A minibinder for a cyclic nucleotide-binding domain-containing protein

The target is a cyclic nucleotide-binding domain-containing protein from Bacteroidota, possibly one domain of the full protein. Its binding site is mostly helical, with hydrophobic side chains set among polar and charged ones.

Target sequence: MVMTEKSTEEYLIDIFKLKEAPKDKEWQDLLEHAHLRTFKKNEVILKQHLRFTDVLFVAEGILASEFTMKDKTVIGRFFTPQNLCTNFDSLLNQTVSQYKVVSMTSCKVIAISASQFMEYYYNGSSVGKILRKIVLEIITEDIWMTNVKLMYQKPEMIAFMQQHYPEIVREVPYKYVALFLGITPEAYSRILKKGYERTLLKS

Starting minibinder, 70 residues: SKEKISSLISQARNLIFAYVKDPEKFKASSALEELKKAIKELEEEYKKEGEDEESIEFLENLYYAVKIIE

Structure prediction before any mutation:
């Protein structure tokens, strides 16, 4: 029996939004330094108060950044497939990370060491250009979400997430989405239920 | 004000996205100077509203975007 699983290269082609595998030497070098890793739900993937030594590309599943300081838990962001996941301050300035990364679902990631990522990132090759584009895309997503959080009431923000990030709403445990939104799990569940009821009445 | 911050955030996002779509057109325009100005104005607005760790980190990410584009 032939089991079909995506290779690291197939995942990277999807993540890098390429039509086909590049044939240059730096792409082959990337493949030698990129490693597929699998995590179960609720695993700590990158530890708080340590310098991040890996940069992750999400292949499958959902991750979250989590601040845990004393008694407070804050969810900073979710990372979905095709997202790059790291702490850029830790990566660029070699500082310890103030947040950890935790799996919200079972997940698969492509891991590259921080040192190898920075080597590609600063060179002028095809891989380096793609990495810079991905970083800018992540920043634009953060910018968009910040504006949504600033301007929308919670029901509007939840509707926004249902429209643009349905996988987060569907697959992330309610308590973590509620923490991200800054509301209780009960309030989140109630707002979701009202939306479902309004949809049924309109059909 | 909240509305001014939102407007500056949208402006910064649109400028970064313009670079992502067409770097050569971006470089041929005043867009980088506009982006730097918008980020500076954002920084001033956050100082007026009271900075916190999230706003400081957000501004740092925007400055990293400028570093990438430069």
């Amino acid at each position: 029996m032939v089991m079909t699983e995506k290779s690291t290269e197939e995942y990277l082609i999807d993540i890098f939004k390429l039509k086909e595998a590049p044939k240059d030497k730096e792409w082959q070098d990337l493949l030698e330094h990129a490693h597929l890793r699998t995590f179960k739900k609720n695993e700590v993937i990158l530890k708080q108060h340590l310098r991040f030594t890996d940069v992750l590309f999400v292949a499958e599943g959902i991750l979250a950044s989590e601040f845990t300081m004393k008694d407070k838990t804050v969810i900073g962001r979710f990372f979905t497939p095709q997202n790059l996941c790291t702490n850029f301050d830790s990566l660029l300035n070699q500082t310890v990370s103030q947040y950890k990364v935790v799996s919200m679902t079972s997940c698969k990631v492509i891991a590259i060491s921080a040192s190898q990522f920075m080597e590609y990132y600063y060179n002028g090759s095809s891989v380096g250009k793609i990495l810079r584009k991905i970083v800018l895309e992540i920043i634009t997503e953060d910018i968009w979400m910040t504006n949504v959080k600033l301007m929308y009431q919670k029901p509007e923000m939840i509707a926004f997430m249902q429209q643009h990030y349905p996988e987060i709403v569907r697959e992330v445990p309610y308590k973590y989405v509620a923490l991200f939104l800054g509301i209780t799990p009960e309030a989140y569940s109630r707002i979701l239920k009202k939306g479902y009821e309004r949809t049924l009445l309109k059909s | 004000s909240k509305e001014k911050i939102s407007s500056l955030i949208s402006q910064a996002r649109n400028l970064i996205f313009a670079y992502v779509k067409d770097p050569e057109k971006f470089k041929a325009s005043s867009a980088l100077e506009e982006l730097k100005k918008a980020i500076k104005e954002l920084e001033e607005e956050y100082k007026k509203e009271g900075e916190d760790e999230e706003s400081i980190e957000f501004l740092e990410n925007l400055y990293y975007a400028v570093k990438i584009i430069e």

All structures here are predicted, and every binding outcome is inferred from them rather than measured.

The binder uses its first and fourth helices. Helix 1 runs along the target from M151 to K133, while helix 4 shares target L136 and I143 with it and also reaches I139 and the patch around D89. Each mutant is made from the best design so far and compared with it. Mutations always refer to the binder.

Does a mutant with I9R and L59I gain or lose predicted affinity?

Result: It loses a great deal, by prediction, and is set aside. In helix 1, I9 rests against target I143 and N147, whereas L59 in helix 4 has no steady contact. The mutant cannot be placed reliably. Burying a charge at position 9 is a plausible cause, but the two mutations are not separated.

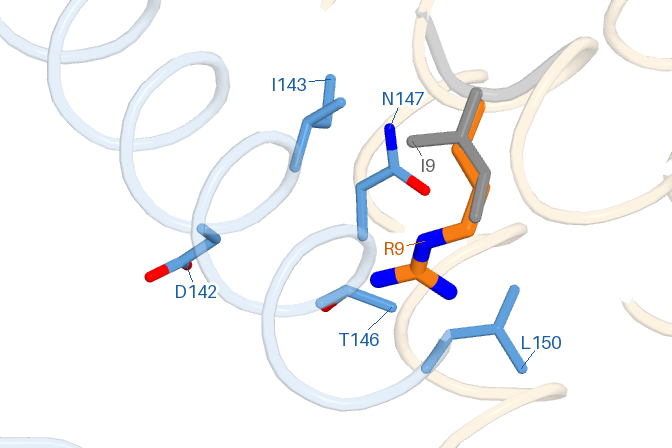
I9R laid onto the earlier pose near target I143 and N147, with the old side chain gray, the new one orange and target residues blue. Dashes in these pictures mark polar contacts in a single prediction; the discussion ignores those that don't recur across predictions.

Does V20E weaken or strengthen the modelled grip?

Result: Neither; the modelled grip is essentially unchanged, and V20 stays. This helix 1 valine touches target K133 and L136. Glutamate keeps only L136, while binder F17 picks up target T140, perhaps offsetting the loss.

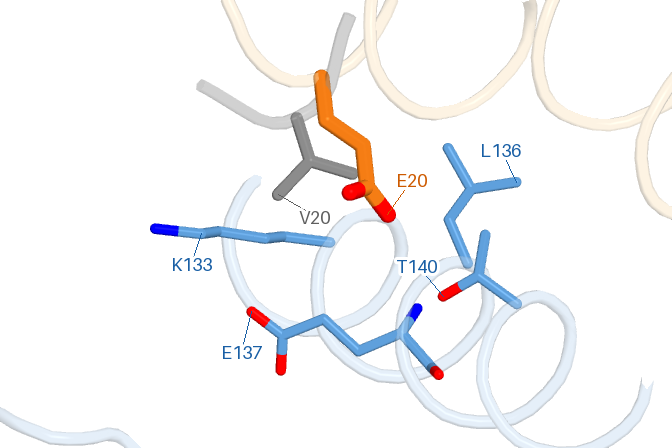
V20E beside target K133, L136, E137 and T140.

Is I9F with V20L a neutral change for predicted binding?

Result: No, the pair is predicted to be detrimental and is dropped. No dependable pose remains to show what replaces the contacts of these helix 1 residues. A rigid ring may fit poorly beside target I143 and N147, though V20L could contribute.

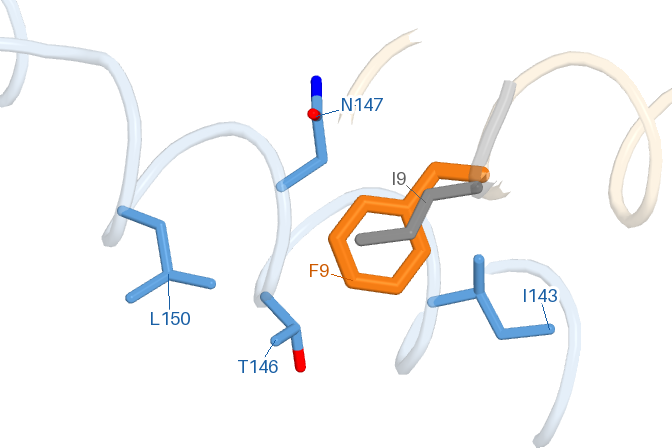
I9F beside target I143, T146, N147 and L150.

Does the Y46A mutant gain or lose computed affinity?

Result: Its computed affinity falls sharply, so Y46 stays. The tyrosine sits in helix 3 and only grazes target T146, yet without it the binder's placement becomes uncertain. So light a contact hardly explains this; the ring may instead support the binder's own fold.

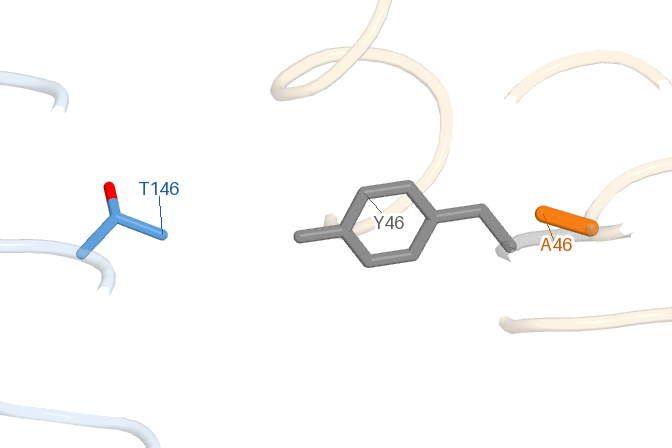
Y46A laid onto the earlier pose near target T146.

Is I9A expected to weaken or strengthen the binder's hold?

Result: It weakens the predicted hold and is not kept. Isoleucine reaches target I143 and N147, while the alanine mutant has no reliable pose. This single mutation suggests that position 9 needs more nonpolar bulk than a methyl group.

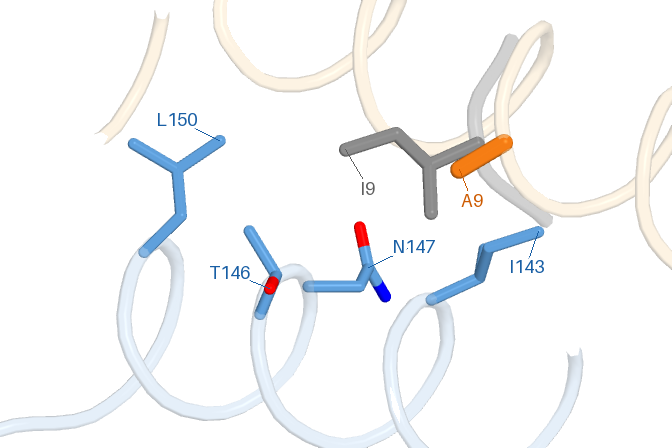
I9A beside target I143, T146, N147 and L150.

Is V20I neutral as far as modelled binding goes?

Result: No, it is predicted to be beneficial and gives the best design so far. Isoleucine keeps valine's contacts with target K133 and L136 and adds E137. Its extra carbon probably covers more of the nonpolar stems of the charged side chains. The gain comes even though binder Y64 loses its packing with target F88 and its hydrogen bond to D89.

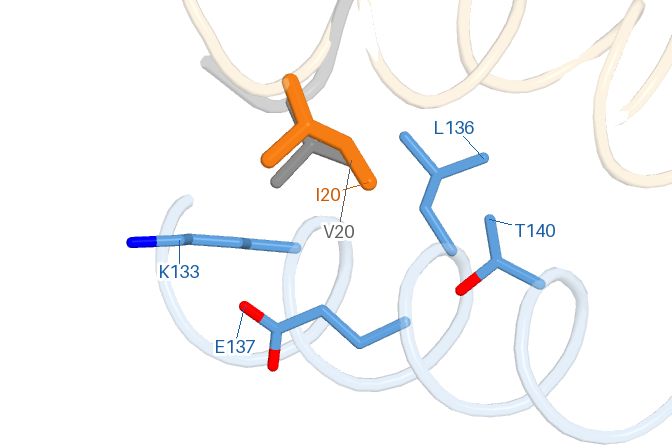
V20I beside target K133, L136, E137 and T140.

Does adding F17L raise or lower predicted affinity?

Result: It raises predicted affinity greatly and is carried forward with V20I. Both side chains lie against target T140 from helix 1, so the contacts do not explain the gain. The smaller, more flexible leucine may simply settle there more easily.

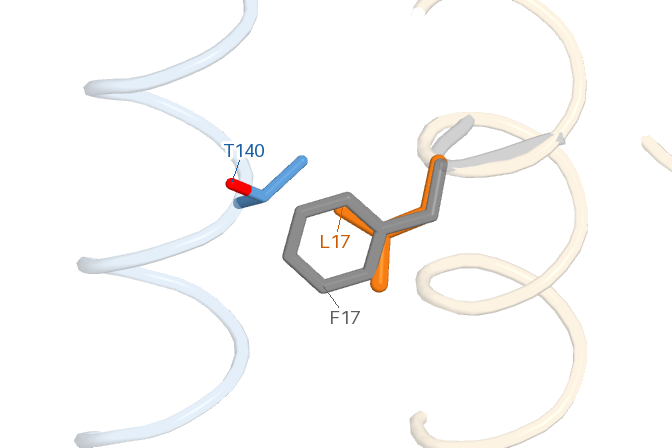
F17L beside target T140.

Does F58T loosen or tighten the computed grip?

Result: It tightens the computed grip and is kept. In helix 4, phenylalanine presses on target I143 and T146, which threonine only brushes, and binder L62 also eases off I143. Meanwhile binder S6 gains a backbone hydrogen bond to target N147, and binder R13 and E54 gain packing with target T140 and T146, respectively. Removing the ring may let the helices seat better.

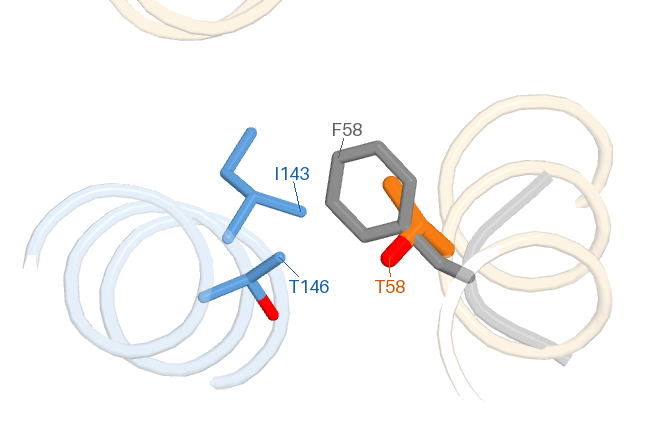
F58T beside target I143 and T146.

Is S6T a neutral change for predicted binding?

Result: Yes, it is about neutral by prediction, and S6 stays. Threonine keeps this helix 1 position's backbone hydrogen bond to target N147 and its contact with M151. It trades the other hydrogen bond for packing on N147 and L150, while binder I5 loses target L150. The changes appear to cancel.

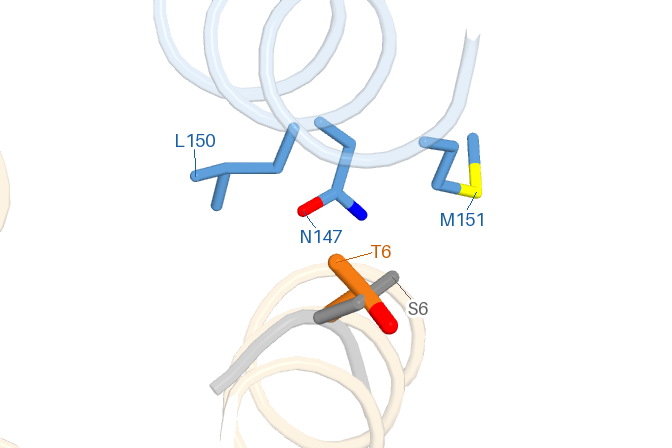
S6T beside target N147, L150 and M151.

Does a mutant with E54D and A65F gain or lose modelled affinity?

Result: It loses heavily in the model and is discarded. In helix 4, E54 meets target T146 and A65 meets target I139, but the mutant has no trustworthy pose. Aspartate shortens one side chain and phenylalanine greatly enlarges the other, so either could be responsible.

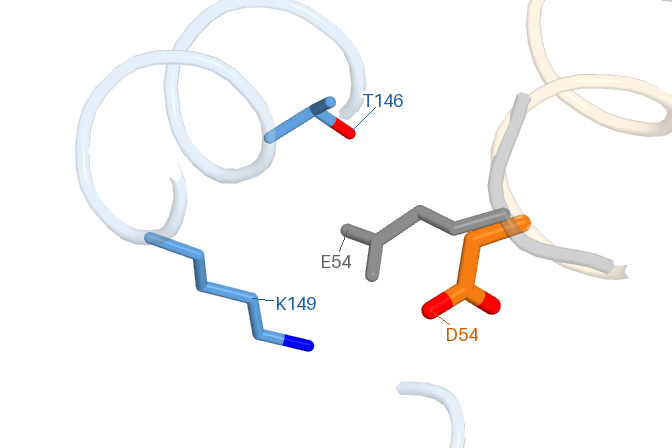
E54D laid onto the earlier pose near target T146 and K149.

Does A65L alone weaken or strengthen the predicted grip?

Result: It severely weakens the predicted grip, and A65 stays. Again the complex cannot be modelled with confidence. Alanine probably sits too close to target I139 to leave room for a larger side chain, which would also fit the mutant containing A65F.

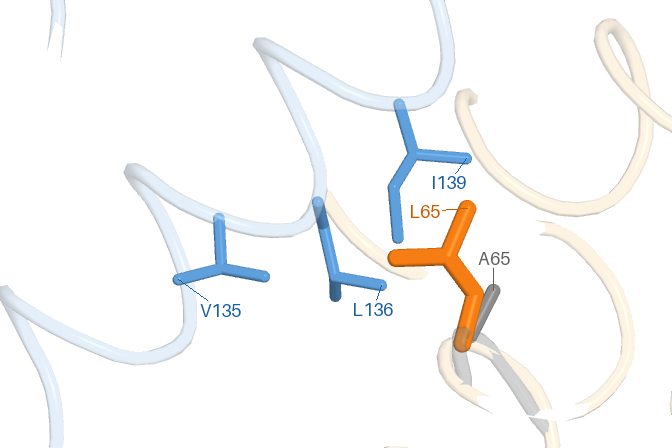
A65L laid onto the earlier pose near target V135, L136 and I139.

Are I9L and T58L together neutral for computed binding?

Result: Yes, computed binding is about the same, and neither is adopted. L9 preserves the contacts with target I143 and N147, and L58 fills in against I143 and T146. Binder L62 regains target I143, binder Y64 regains its hydrogen bond to target D89, and binder E54 exchanges target T146 for a salt bridge with K149. Added contacts need not mean a better design.

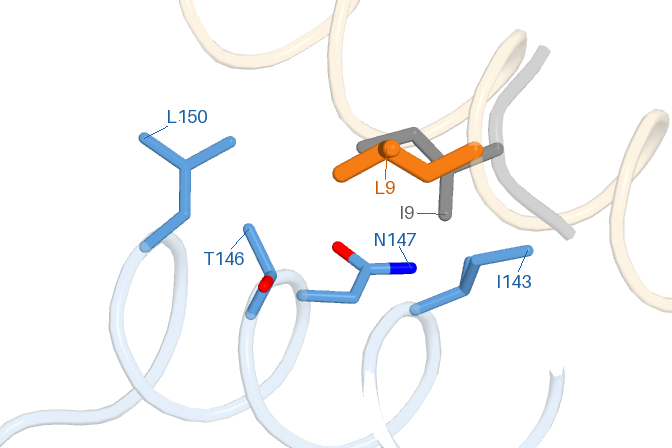
I9L beside target I143, T146, N147 and L150.

Does a mutant with I16L and N61D gain or lose expected affinity?

Result: Expected affinity drops steeply, and the pair is left behind. The binder takes a different pose. Position 16 in helix 1 moves from target L136 and T140 to I139 and I143, while position 61 in helix 4 leaves target I139 and only skims L136 and T140. Altered branching, a new charge beside a hydrophobic surface, or both may be the cause.

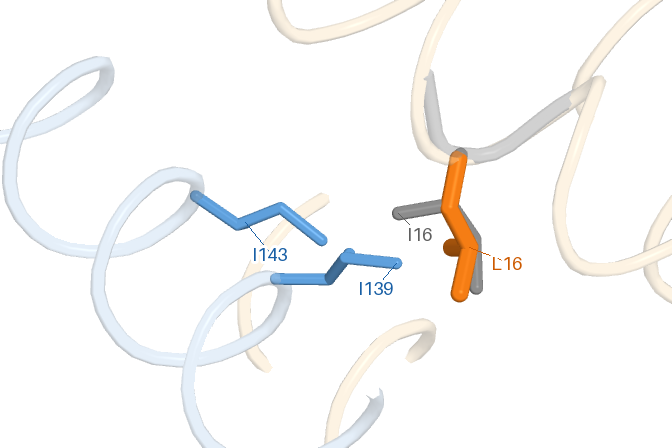
I16L near target I139 and I143, with the old binder laid onto the new pose.

Does I9M weaken or strengthen the modelled hold?

Result: Neither; the modelled hold hardly changes, and I9 stays. Methionine keeps target I143 and N147 and adds T146. Binder L62 also gains packing with target I143, and binder Y64 a hydrogen bond to target N93. Position 9 seems to accept nonpolar side chains of about isoleucine's size.

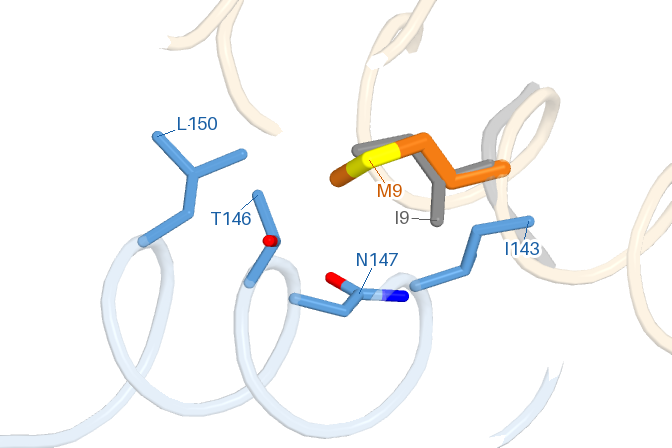
I9M beside target I143, T146, N147 and L150.

Is I9N with I20R neutral for predicted binding?

Result: No, the pair is predicted to be highly detrimental and is dropped. Helix 1 loses two isoleucines, one against target I143 and N147 and the other against K133, L136 and E137, and no convincing pose emerges. Polar asparagine runs against the apparent preference at position 9, but arginine near target K133 may also cost something.

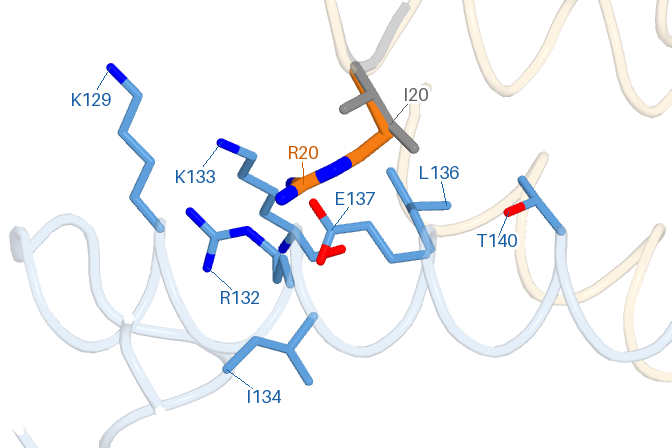
I20R laid onto the earlier pose near target K133, L136 and E137.

Does the L62I mutant gain or lose computed affinity?

Result: It loses much of its computed affinity, so L62 stays. This helix 4 leucine now scarcely reaches target I143, yet the mutant has no reliable placement. The contact does not account for that. Branching nearer the backbone may disturb the helix or its packing within the binder.

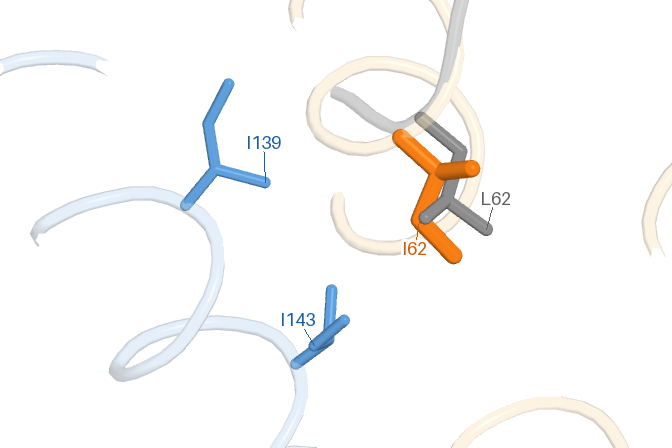
L62I laid onto the earlier pose near target I139 and I143.

Do E57K and E60R together weaken or strengthen the predicted grip?

Result: They strengthen the predicted grip, and both are kept. Neither helix 4 glutamate has a steady target contact. R60 now lies against target D89 and forms a salt bridge with it, K57 lightly touches target D142, and binder Y64 recovers its hydrogen bond to target D89. Positive charges probably suit these aspartates better, though neither mutation is tested alone.

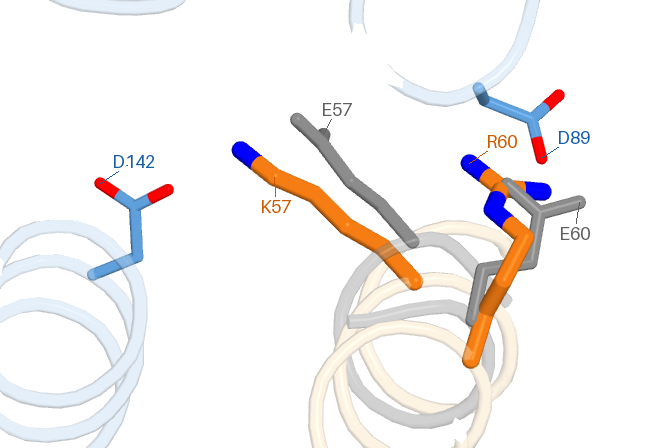
E60R and E57K beside target D89 and D142.

This mutant is the best design overall. It carries F17L, V20I, E57K, F58T and E60R, has a confidently modelled interface, and is predicted to bind far better than the start.

Final sequence: SKEKISSLISQARNLILAYIKDPEKFKASSALEELKKAIKELEEEYKKEGEDEESIKTLRNLYYAVKIIE

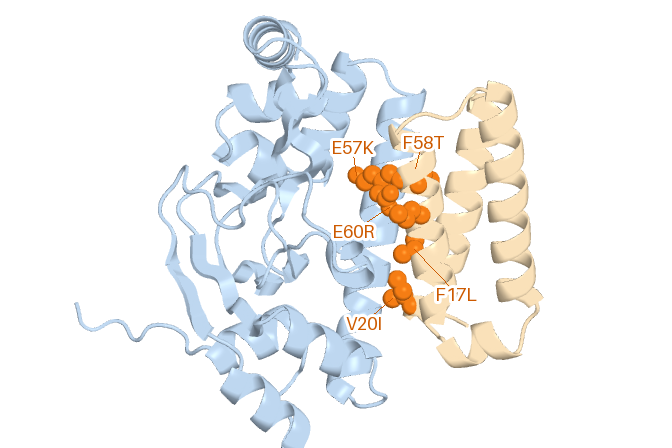
The final complex, with the target pale blue, the binder pale orange and side chains that differ from the start as orange spheres.

The predictions favor a binder that covers target L136, I139, T140 and I143 with aliphatic side chains of matching size. On binder helix 1, that means isoleucine, methionine or probably leucine at 9, along with I16, L17 and I20. Binder S6 and S10 supply hydrogen bonds to target N147, and binder R13 one to the backbone of target T140. On helix 4, the favored design has a small A65 against target I139, I68 and I69 against target L136, Y64 against target F88, D89 and L92, and threonine rather than phenylalanine at 58. The positive pair at binder 57 and 60 faces the target's aspartates.

The predictions disfavor shrinking binder I9 to alanine, enlarging A65, and making Y46A or L62I, however little those last two positions touch the target. Charged, polar or aromatic residues at 9, and I16L with N61D, also look best avoided, although that evidence comes only from paired mutations.